The binder covers a mostly helical surface of a TIGR02444 family protein from Gammaproteobacteria, where aromatic and aliphatic side chains lie beside a stretch rich in arginine and lysine. It is a minibinder of 67 residues in four helices. All structures here are models, and every effect on binding is calculated, not measured.

Target sequence: MNGESADEFWEFSLALYSQPGVAEYCLRLQDDAGANVNLLLFCCWTGRRGVLLDAKALGAAATVIEDWQVRMLRPLRARRRTAGIAPAEKQRLLAEELTAERHEQALLVQWLDDCGPVPLIAVGDGAACARANLDRYCAALGVALERDNPLLIHGPFDVLSFPTDSTRR

Starting binder sequence: MKEILSEKLREMLRFFLSPEEVEIILEQAEERKKAGVSPEDIRENVRGYIFVAARDSPEEIERRREQ

Co-folded model of the target and the binder:
Amino acid sequence: MNGESADEFWEFSLALYSQPGVAEYCLRLQDDAGANVNLLLFCCWTGRRGVLLDAKALGAAATVIEDWQVRMLRPLRARRRTAGIAPAEKQRLLAEELTAERHEQALLVQWLDDCGPVPLIAVGDGAACARANLDRYCAALGVALERDNPLLIHGPFDVLSFPTDSTRR
Amino acid sequence: MKEILSEKLREMLRFFLSPEEVEIILEQAEERKKAGVSPEDIRENVRGYIFVAARDSPEEIERRREQ
């Protein structure tokens, strides 16, 4: 697996998720429609790189991370939410959840690398690709992506926290 | 630590995490600084905690902020 791509996805995710309204919107999709936040961010990240994910690809990506979600992330999150948990144990669980979250992203990047490229279009409009990916994911979940959603209203400028200084082309 | 973690980043910590959790994370960050961890790695780790904490429901986030 290419560690630089997984690092780039992680840094992209942190930058985008910190933007106004993004976390709130992602959580709404998660709670209302069962969206996976890493898959939402993956749709954005791959789209901005000119990669289109059709419904079959999105289903495969979701399957790749499903076991990790069930066995690791969901139990960790539940334990951290336990009422009366000691501060040291809560900090330990946060650190474990951080590691597990990053690993889930690495699984997605590895799936993308291993399965070969999903058909790529000309990289002229990363925002349009990201919208197309998000639209397909939301459609698979049975919901409509809001027109002025926070995942897409922040321009490429807001996500220029990518680690390479030549990514602006 | 102010030279590493901007006020905006600290505000985000306080928004998504309880005062107790923020204190633990900031103390850990100070220990990592003393151990020679780079400023950028410290910032990335703090942003990661925010990302993880922001996976809780809006009601849980609000409850933590009121603690």

Each trial mutates the reference, the best design so far, and is compared with it. The starting binder is the first reference.

Trial 1 combines Y to R at position 49, in helix 3, with R to H at position 55, in the following loop, and is predicted to weaken binding. In the reference, Y49 hydrogen-bonds to target Q91 and rests against L94, while R55 touches target V37, bonds through the backbone to R81 and forms a salt bridge with E101. The variant cannot be placed reliably. Histidine is shorter than arginine and mostly uncharged, so the bridge may be lost, but the two mutations cannot be separated.

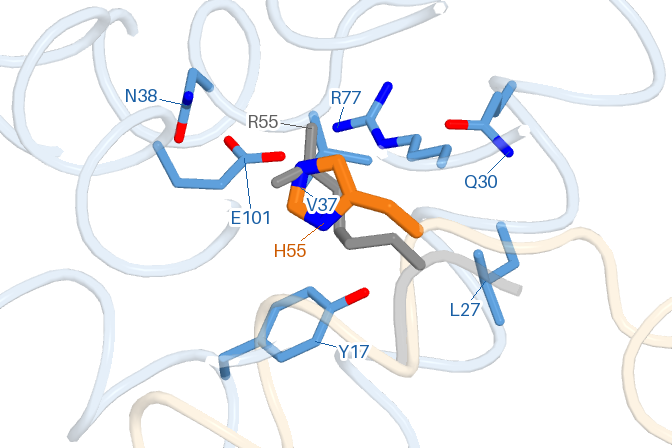
R to H at position 55 near target V37, R77 and E101, with the old side chain gray, the new one orange and target residues blue. These views use one predicted model apiece and draw its polar contacts as dashes; some don't hold up in repeat predictions, and the text doesn't count them.

Trial 2, G to L at position 48 in helix 3, underperforms by a wide margin in silico. The glycine only grazes target W10, L14 and L98, and the leucine variant has no dependable binding geometry. Although these neighbors are hydrophobic, the space between them is probably too tight for leucine.

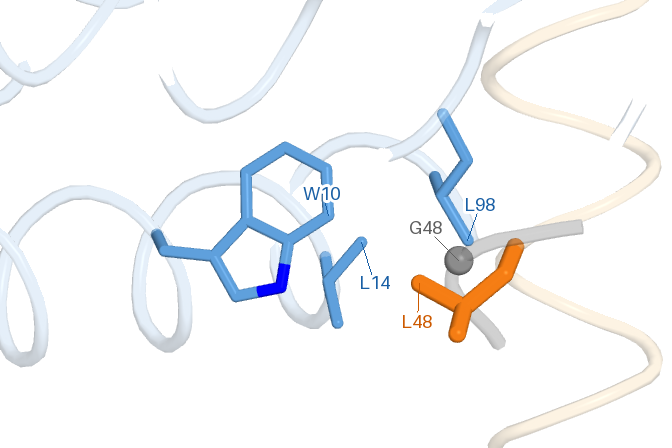
G to L at position 48, with target W10, L14 and L98.

Trial 3 pairs E to K at position 20, in helix 2, with R to K at position 47, in helix 3, and leaves predicted binding about the same. K20 lies against target P87, which the glutamate hardly reached. K47 keeps the arginine's contact with target L14 and adds S18, while binder A54 loses a backbone hydrogen bond to target Y17. The reference stays.

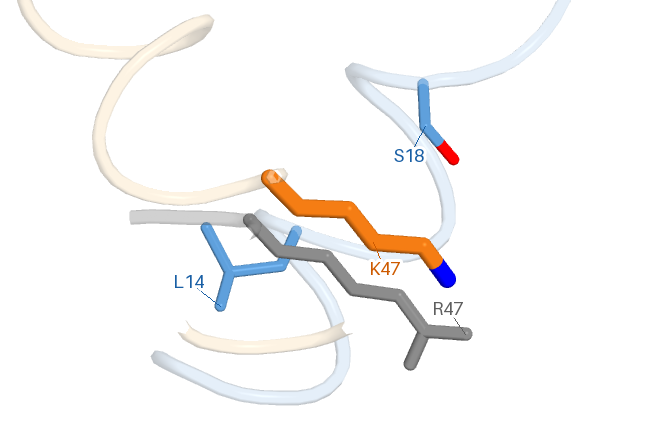
R to K at position 47, with target L14 and S18.

In trial 4, F to E at position 51 in helix 3 is predicted to weaken binding severely. The phenylalanine sits among target W10, L14, Y17, V37, L41 and E101, and the glutamate variant yields no trustworthy complex. Trading a ring for a carboxylate in this largely nonpolar pocket probably both removes packing and buries a charge.

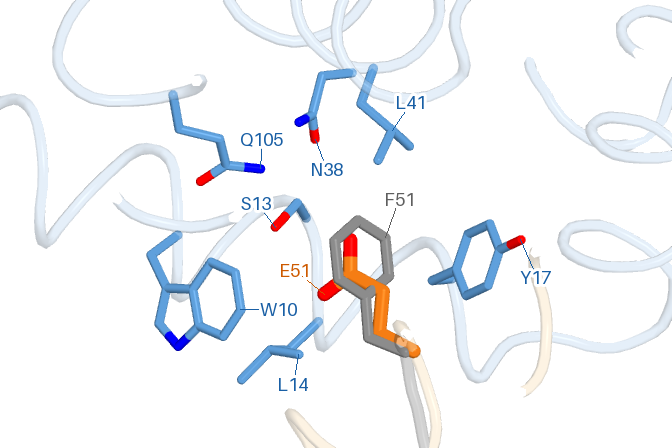
F to E at position 51, with target W10, L14, Y17 and L41.

Trial 5 changes E to K at position 21 in helix 2, and the variant is predicted to bind far worse. E21 lies against target K90 and forms a salt bridge with it. The variant's placement is uncertain, but the charge reversal presumably turns that attraction into repulsion.

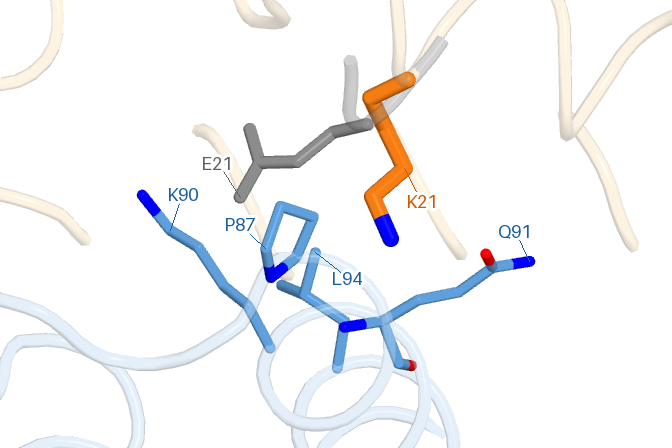
E to K at position 21, with target P87, K90, Q91 and L94.

Trial 6 joins E to R at position 20 with E to H at position 44, in helix 3, and underperforms in silico. R20 reaches target P87. H44 keeps the glutamate's hydrogen bond and packing with target W10, adds contacts with E11 and L14, and gives up a salt bridge with R102. On helix 2, E21 loses its packing against target K90, and I24 its packing against P87. These losses may outweigh the gains, though neither mutation is tested alone.

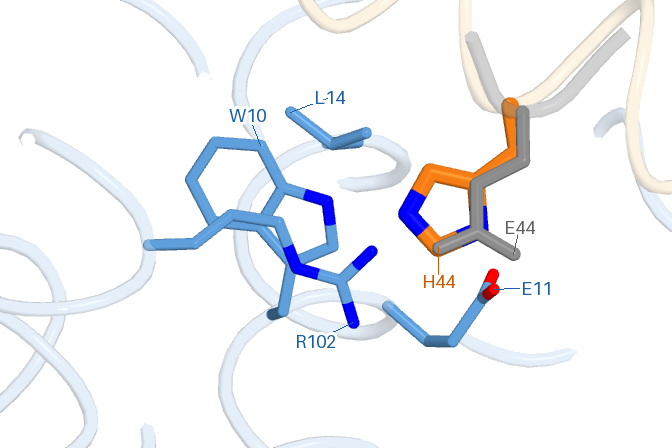
E to H at position 44, with target W10, E11, L14 and R102.

Trial 7, E to Q at position 20, makes no appreciable difference in silico. The glutamine settles against target P87, as lysine and arginine did, and binder F51 loses contact with target E101. Reaching this proline seems to be worth little, and the mutation is not kept.

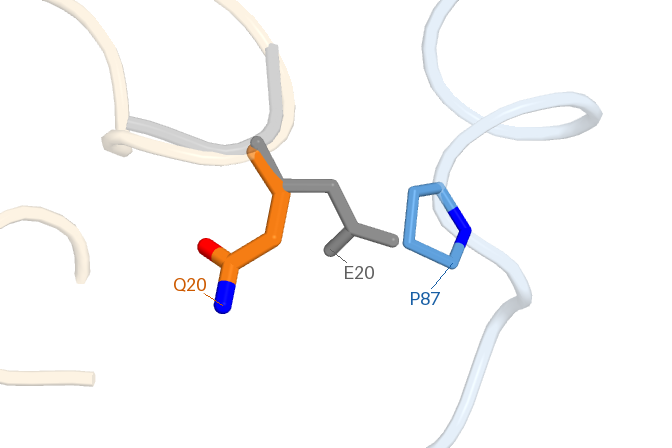
E to Q at position 20, with target P87.

Trial 8 introduces R to L at position 47 and S to D at position 57, in the loop after helix 3, and is predicted to strengthen binding. L47 keeps the contact with target L14, now with a fully nonpolar side chain. Where serine only brushed target D31 and R81, D57 forms a salt bridge with R81, although binder D56 loses its own bridge to that arginine and A54 parts from target Y17. Both substitutions suit their surroundings, so either may be responsible. Both enter the reference.

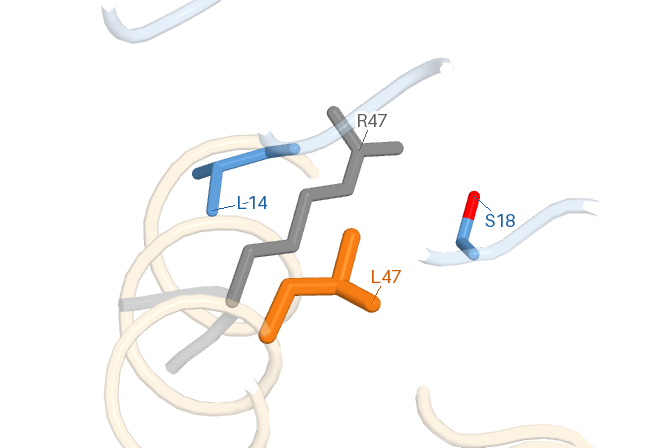
R to L at position 47, with target L14 and S18.

In trial 9, E to S at position 44 leaves predicted binding essentially unchanged. In the current reference, E44 touches target L14 and sits near the like charge of E11. Serine removes that charge but scarcely reaches L14, so the effects may cancel. E44 stays.

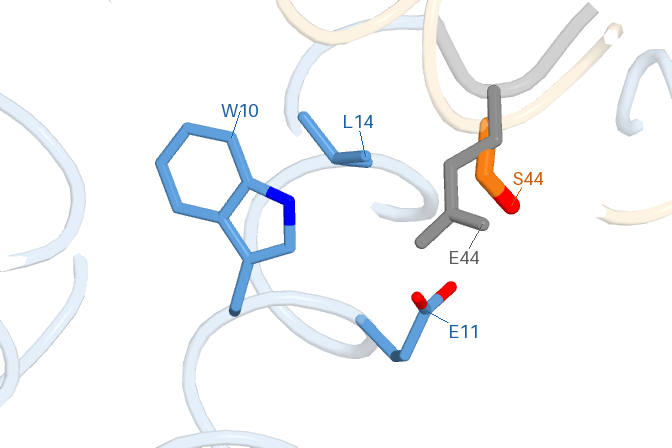
E to S at position 44, with target W10, E11 and L14.

Trial 10, G to A at position 48, outperforms the reference in silico. The new methyl group packs against target W10, L14 and L98, which glycine only skimmed. Binder Y49 gains contact with target A95, and the salt bridge to target R81 passes from D57 back to D56. Alanine probably fills a gap too small for leucine, and it also favors a helix more than glycine does. It is carried forward.

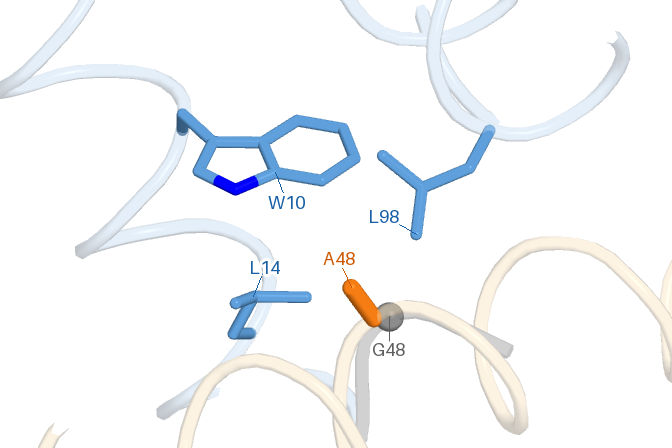
G to A at position 48, with target W10, L14 and L98.

With I to M at position 50 in helix 3, trial 11 performs on a par with the reference in silico. Both side chains make only glancing contact with target Y17, and binder L47 loses its packing against target L14. Position 50 appears peripheral, and isoleucine remains.

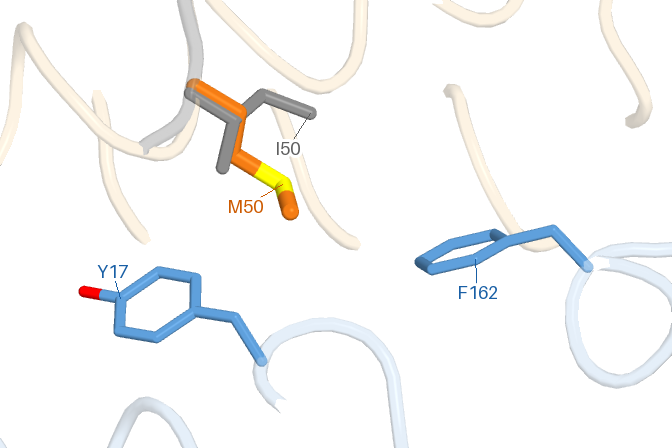
I to M at position 50, with target Y17 and F162.

Trial 12 changes E to F at position 21 and is predicted to bind worse. The glutamate, which in this reference pairs with target R80, gives way to a ring lying against target L94, and binder M12 loses contact with target S18. Nonpolar packing apparently does not make up for the salt bridge, consistent with the result for lysine.

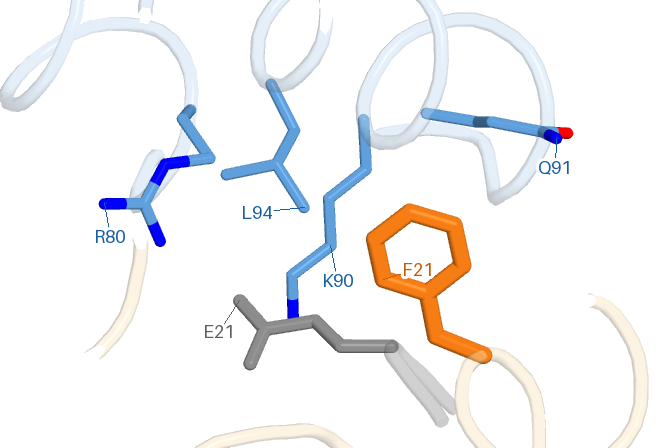
E to F at position 21, with target R80, K90, Q91 and L94.

Trial 13, F to W at position 16 in helix 1, has a negligible predicted effect on binding. Phenylalanine contacts target A23, E24 and L27, and tryptophan retains A23 and L27. Elsewhere, binder A54 regains its backbone hydrogen bond to target Y17, while E20 loses a salt bridge with target K90. The larger ring fits without evident benefit and is not adopted.

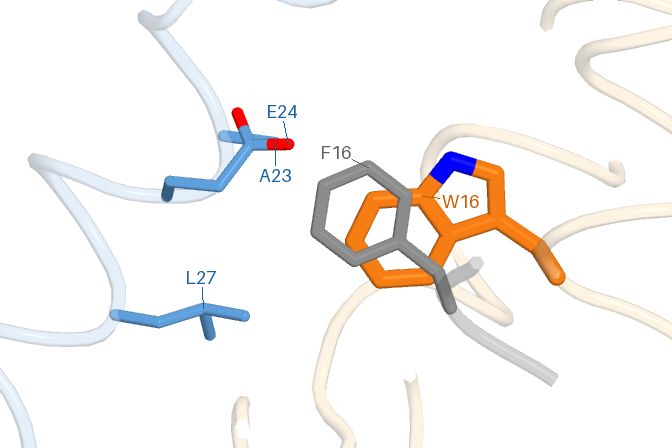
F to W at position 16, with target A23, E24 and L27.

Trial 14 combines E to W at position 21 with A to W at position 48 and underperforms heavily in silico. W21 lies against target R80, K90 and L94 but cannot form the salt bridge. W48 adds target S13 to the alanine's neighbors, yet the binder shifts and its F51 loses contact with target W10. Losing the acid and crowding position 48 each fit earlier results, though their shares are unknown.

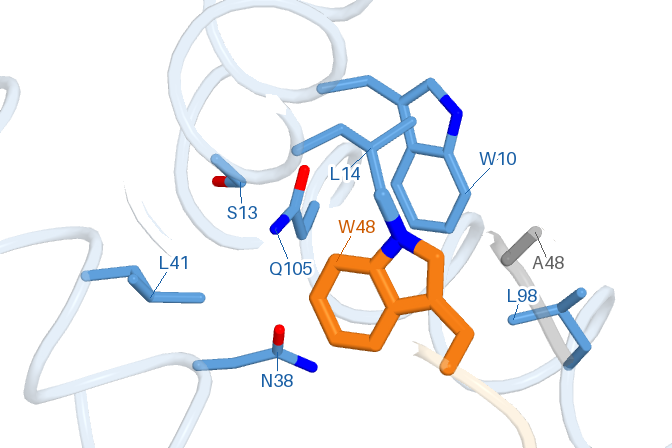
A to W at position 48, with target W10, S13, L14 and L98.

In trial 15, K to R at position 8 in helix 1 is predicted to strengthen binding. The lysine has no persistent partner on the target. Arginine hydrogen-bonds to the backbone of target S18 and Q19 and forms a salt bridge with E24. Binder M12 also gains contact with target Y17, while A48 loses W10. Since the charge is unchanged, the gain probably comes from the reach and multiple hydrogen-bond donors of the guanidinium group. R8 joins the reference.

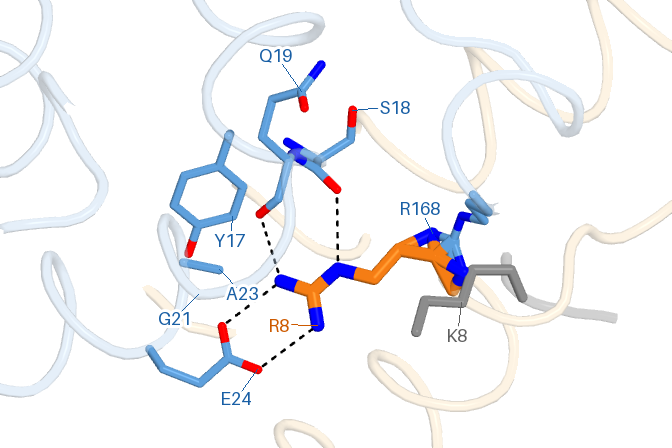
K to R at position 8, with target S18, Q19 and E24.

Trial 16 pairs E to D at position 21 with A to S at position 54, in helix 3, and is predicted to bind better. The shorter acid bridges both target R80 and K90, where glutamate bridged only R80. S54 exchanges the alanine's contact with target L27 for a hydrogen bond to Y17. Binder I25 now meets target L94, and R64 pairs with target D31. Either mutation could account for the gain, and both are kept.

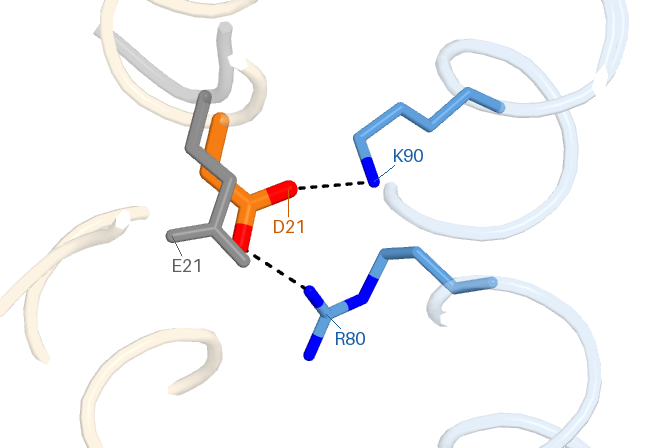
E to D at position 21, with target R80 and K90.

Trial 17, F to L at position 16, roughly matches the reference in silico. Leucine keeps the contact with target L27 but loses A23 and E24. Taken with the tryptophan result, this suggests that hydrophobic side chains of varied size serve here. F16 stays.

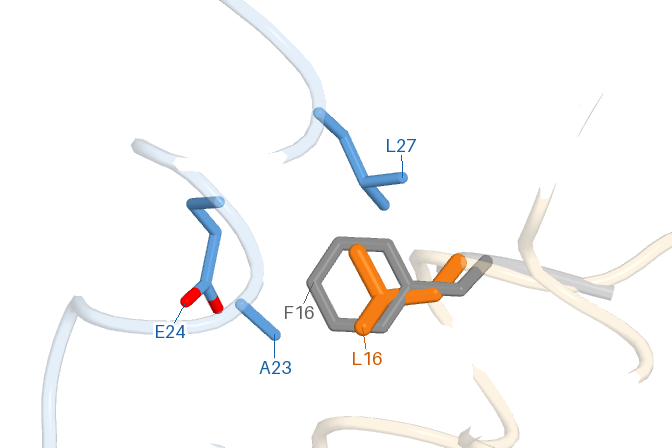
F to L at position 16, with target A23, E24 and L27.

Trial 18 makes Y to I at position 49 and F to L at position 51, which together are predicted to weaken binding. Y49 spans target L94, A95 and L98, whereas isoleucine only just reaches L94. L51 retains target W10 and Y17 but loses L14, L41 and E101. The smaller side chains probably leave both sites underfilled, although the loss cannot be assigned to one.

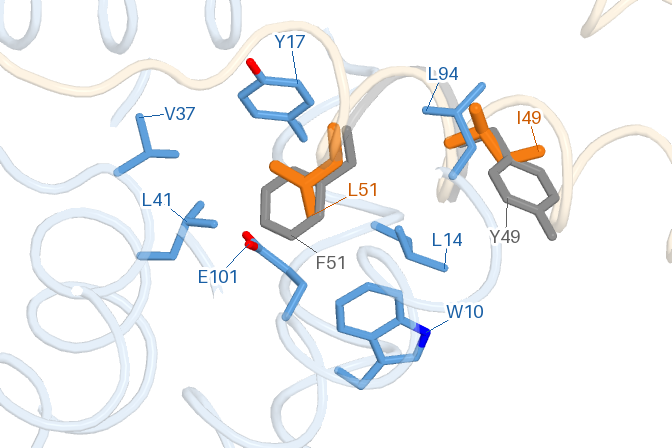
F to L at position 51 and Y to I at position 49, with target W10, Y17, L41 and L94.

Trial 19 combines F to I at position 51 with D to H at position 57 and underperforms in silico. Of the phenylalanine's partners, I51 keeps only target L14 and Y17. D57 lies against target R74 and R77 and forms a salt bridge with R77, whereas histidine merely brushes R81. Binder A53 and R55 also lose their backbone hydrogen bonds to target R81. An underfilled pocket and the missing charge are both plausible causes.

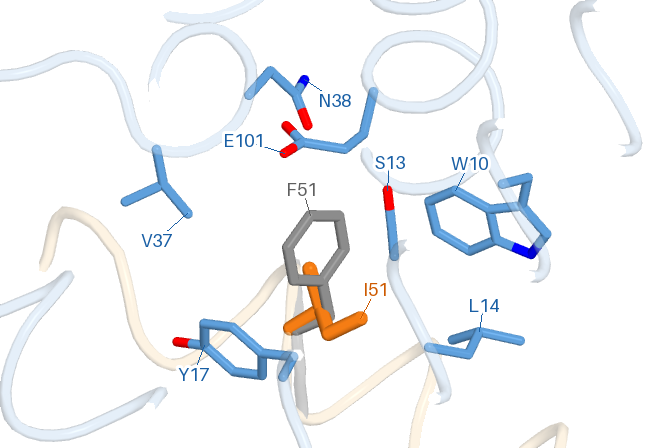
F to I at position 51, with target W10, L14, Y17 and V37.

The best design is the reference from trial 16, which has a confidently modelled interface and is predicted to bind far better than the starting binder. It carries R8, D21, L47, A48, S54 and D57.

Final binder sequence: MKEILSERLREMLRFFLSPEDVEIILEQAEERKKAGVSPEDIRENVLAYIFVASRDDPEEIERRREQ

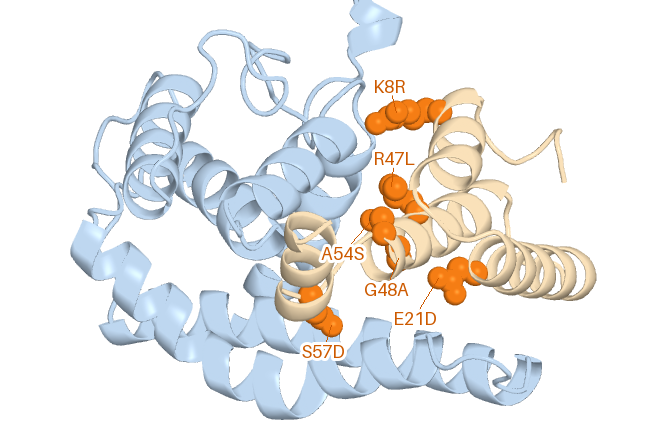
The final complex, with the target pale blue, the binder pale orange and side chains that differ from the start as orange spheres.

For this target, the predictions favor a closely fitted hydrophobic core on binder helix 3. Position 51 is best served by phenylalanine, which fills the pocket of target W10, L14, Y17 and L41. Position 48 needs a small side chain, with alanine preferred to glycine. Y49 covers target L94, A95 and L98, and L47 lies against target L14, although both are tested only in paired mutations.

Around this core, the predictions favor complementary polar groups: arginine at position 8 for target E24 and the nearby backbone, and an acid at position 21 for target R80 and K90. Paired mutations also support D57 near target R77, R55 near target E101 and S54 beside target Y17. Positions 16, 20, 44 and 50 tolerate the single substitutions tried. The predictions argue against bulk at position 48, a charged or smaller side chain at position 51, and a basic or aromatic one at position 21.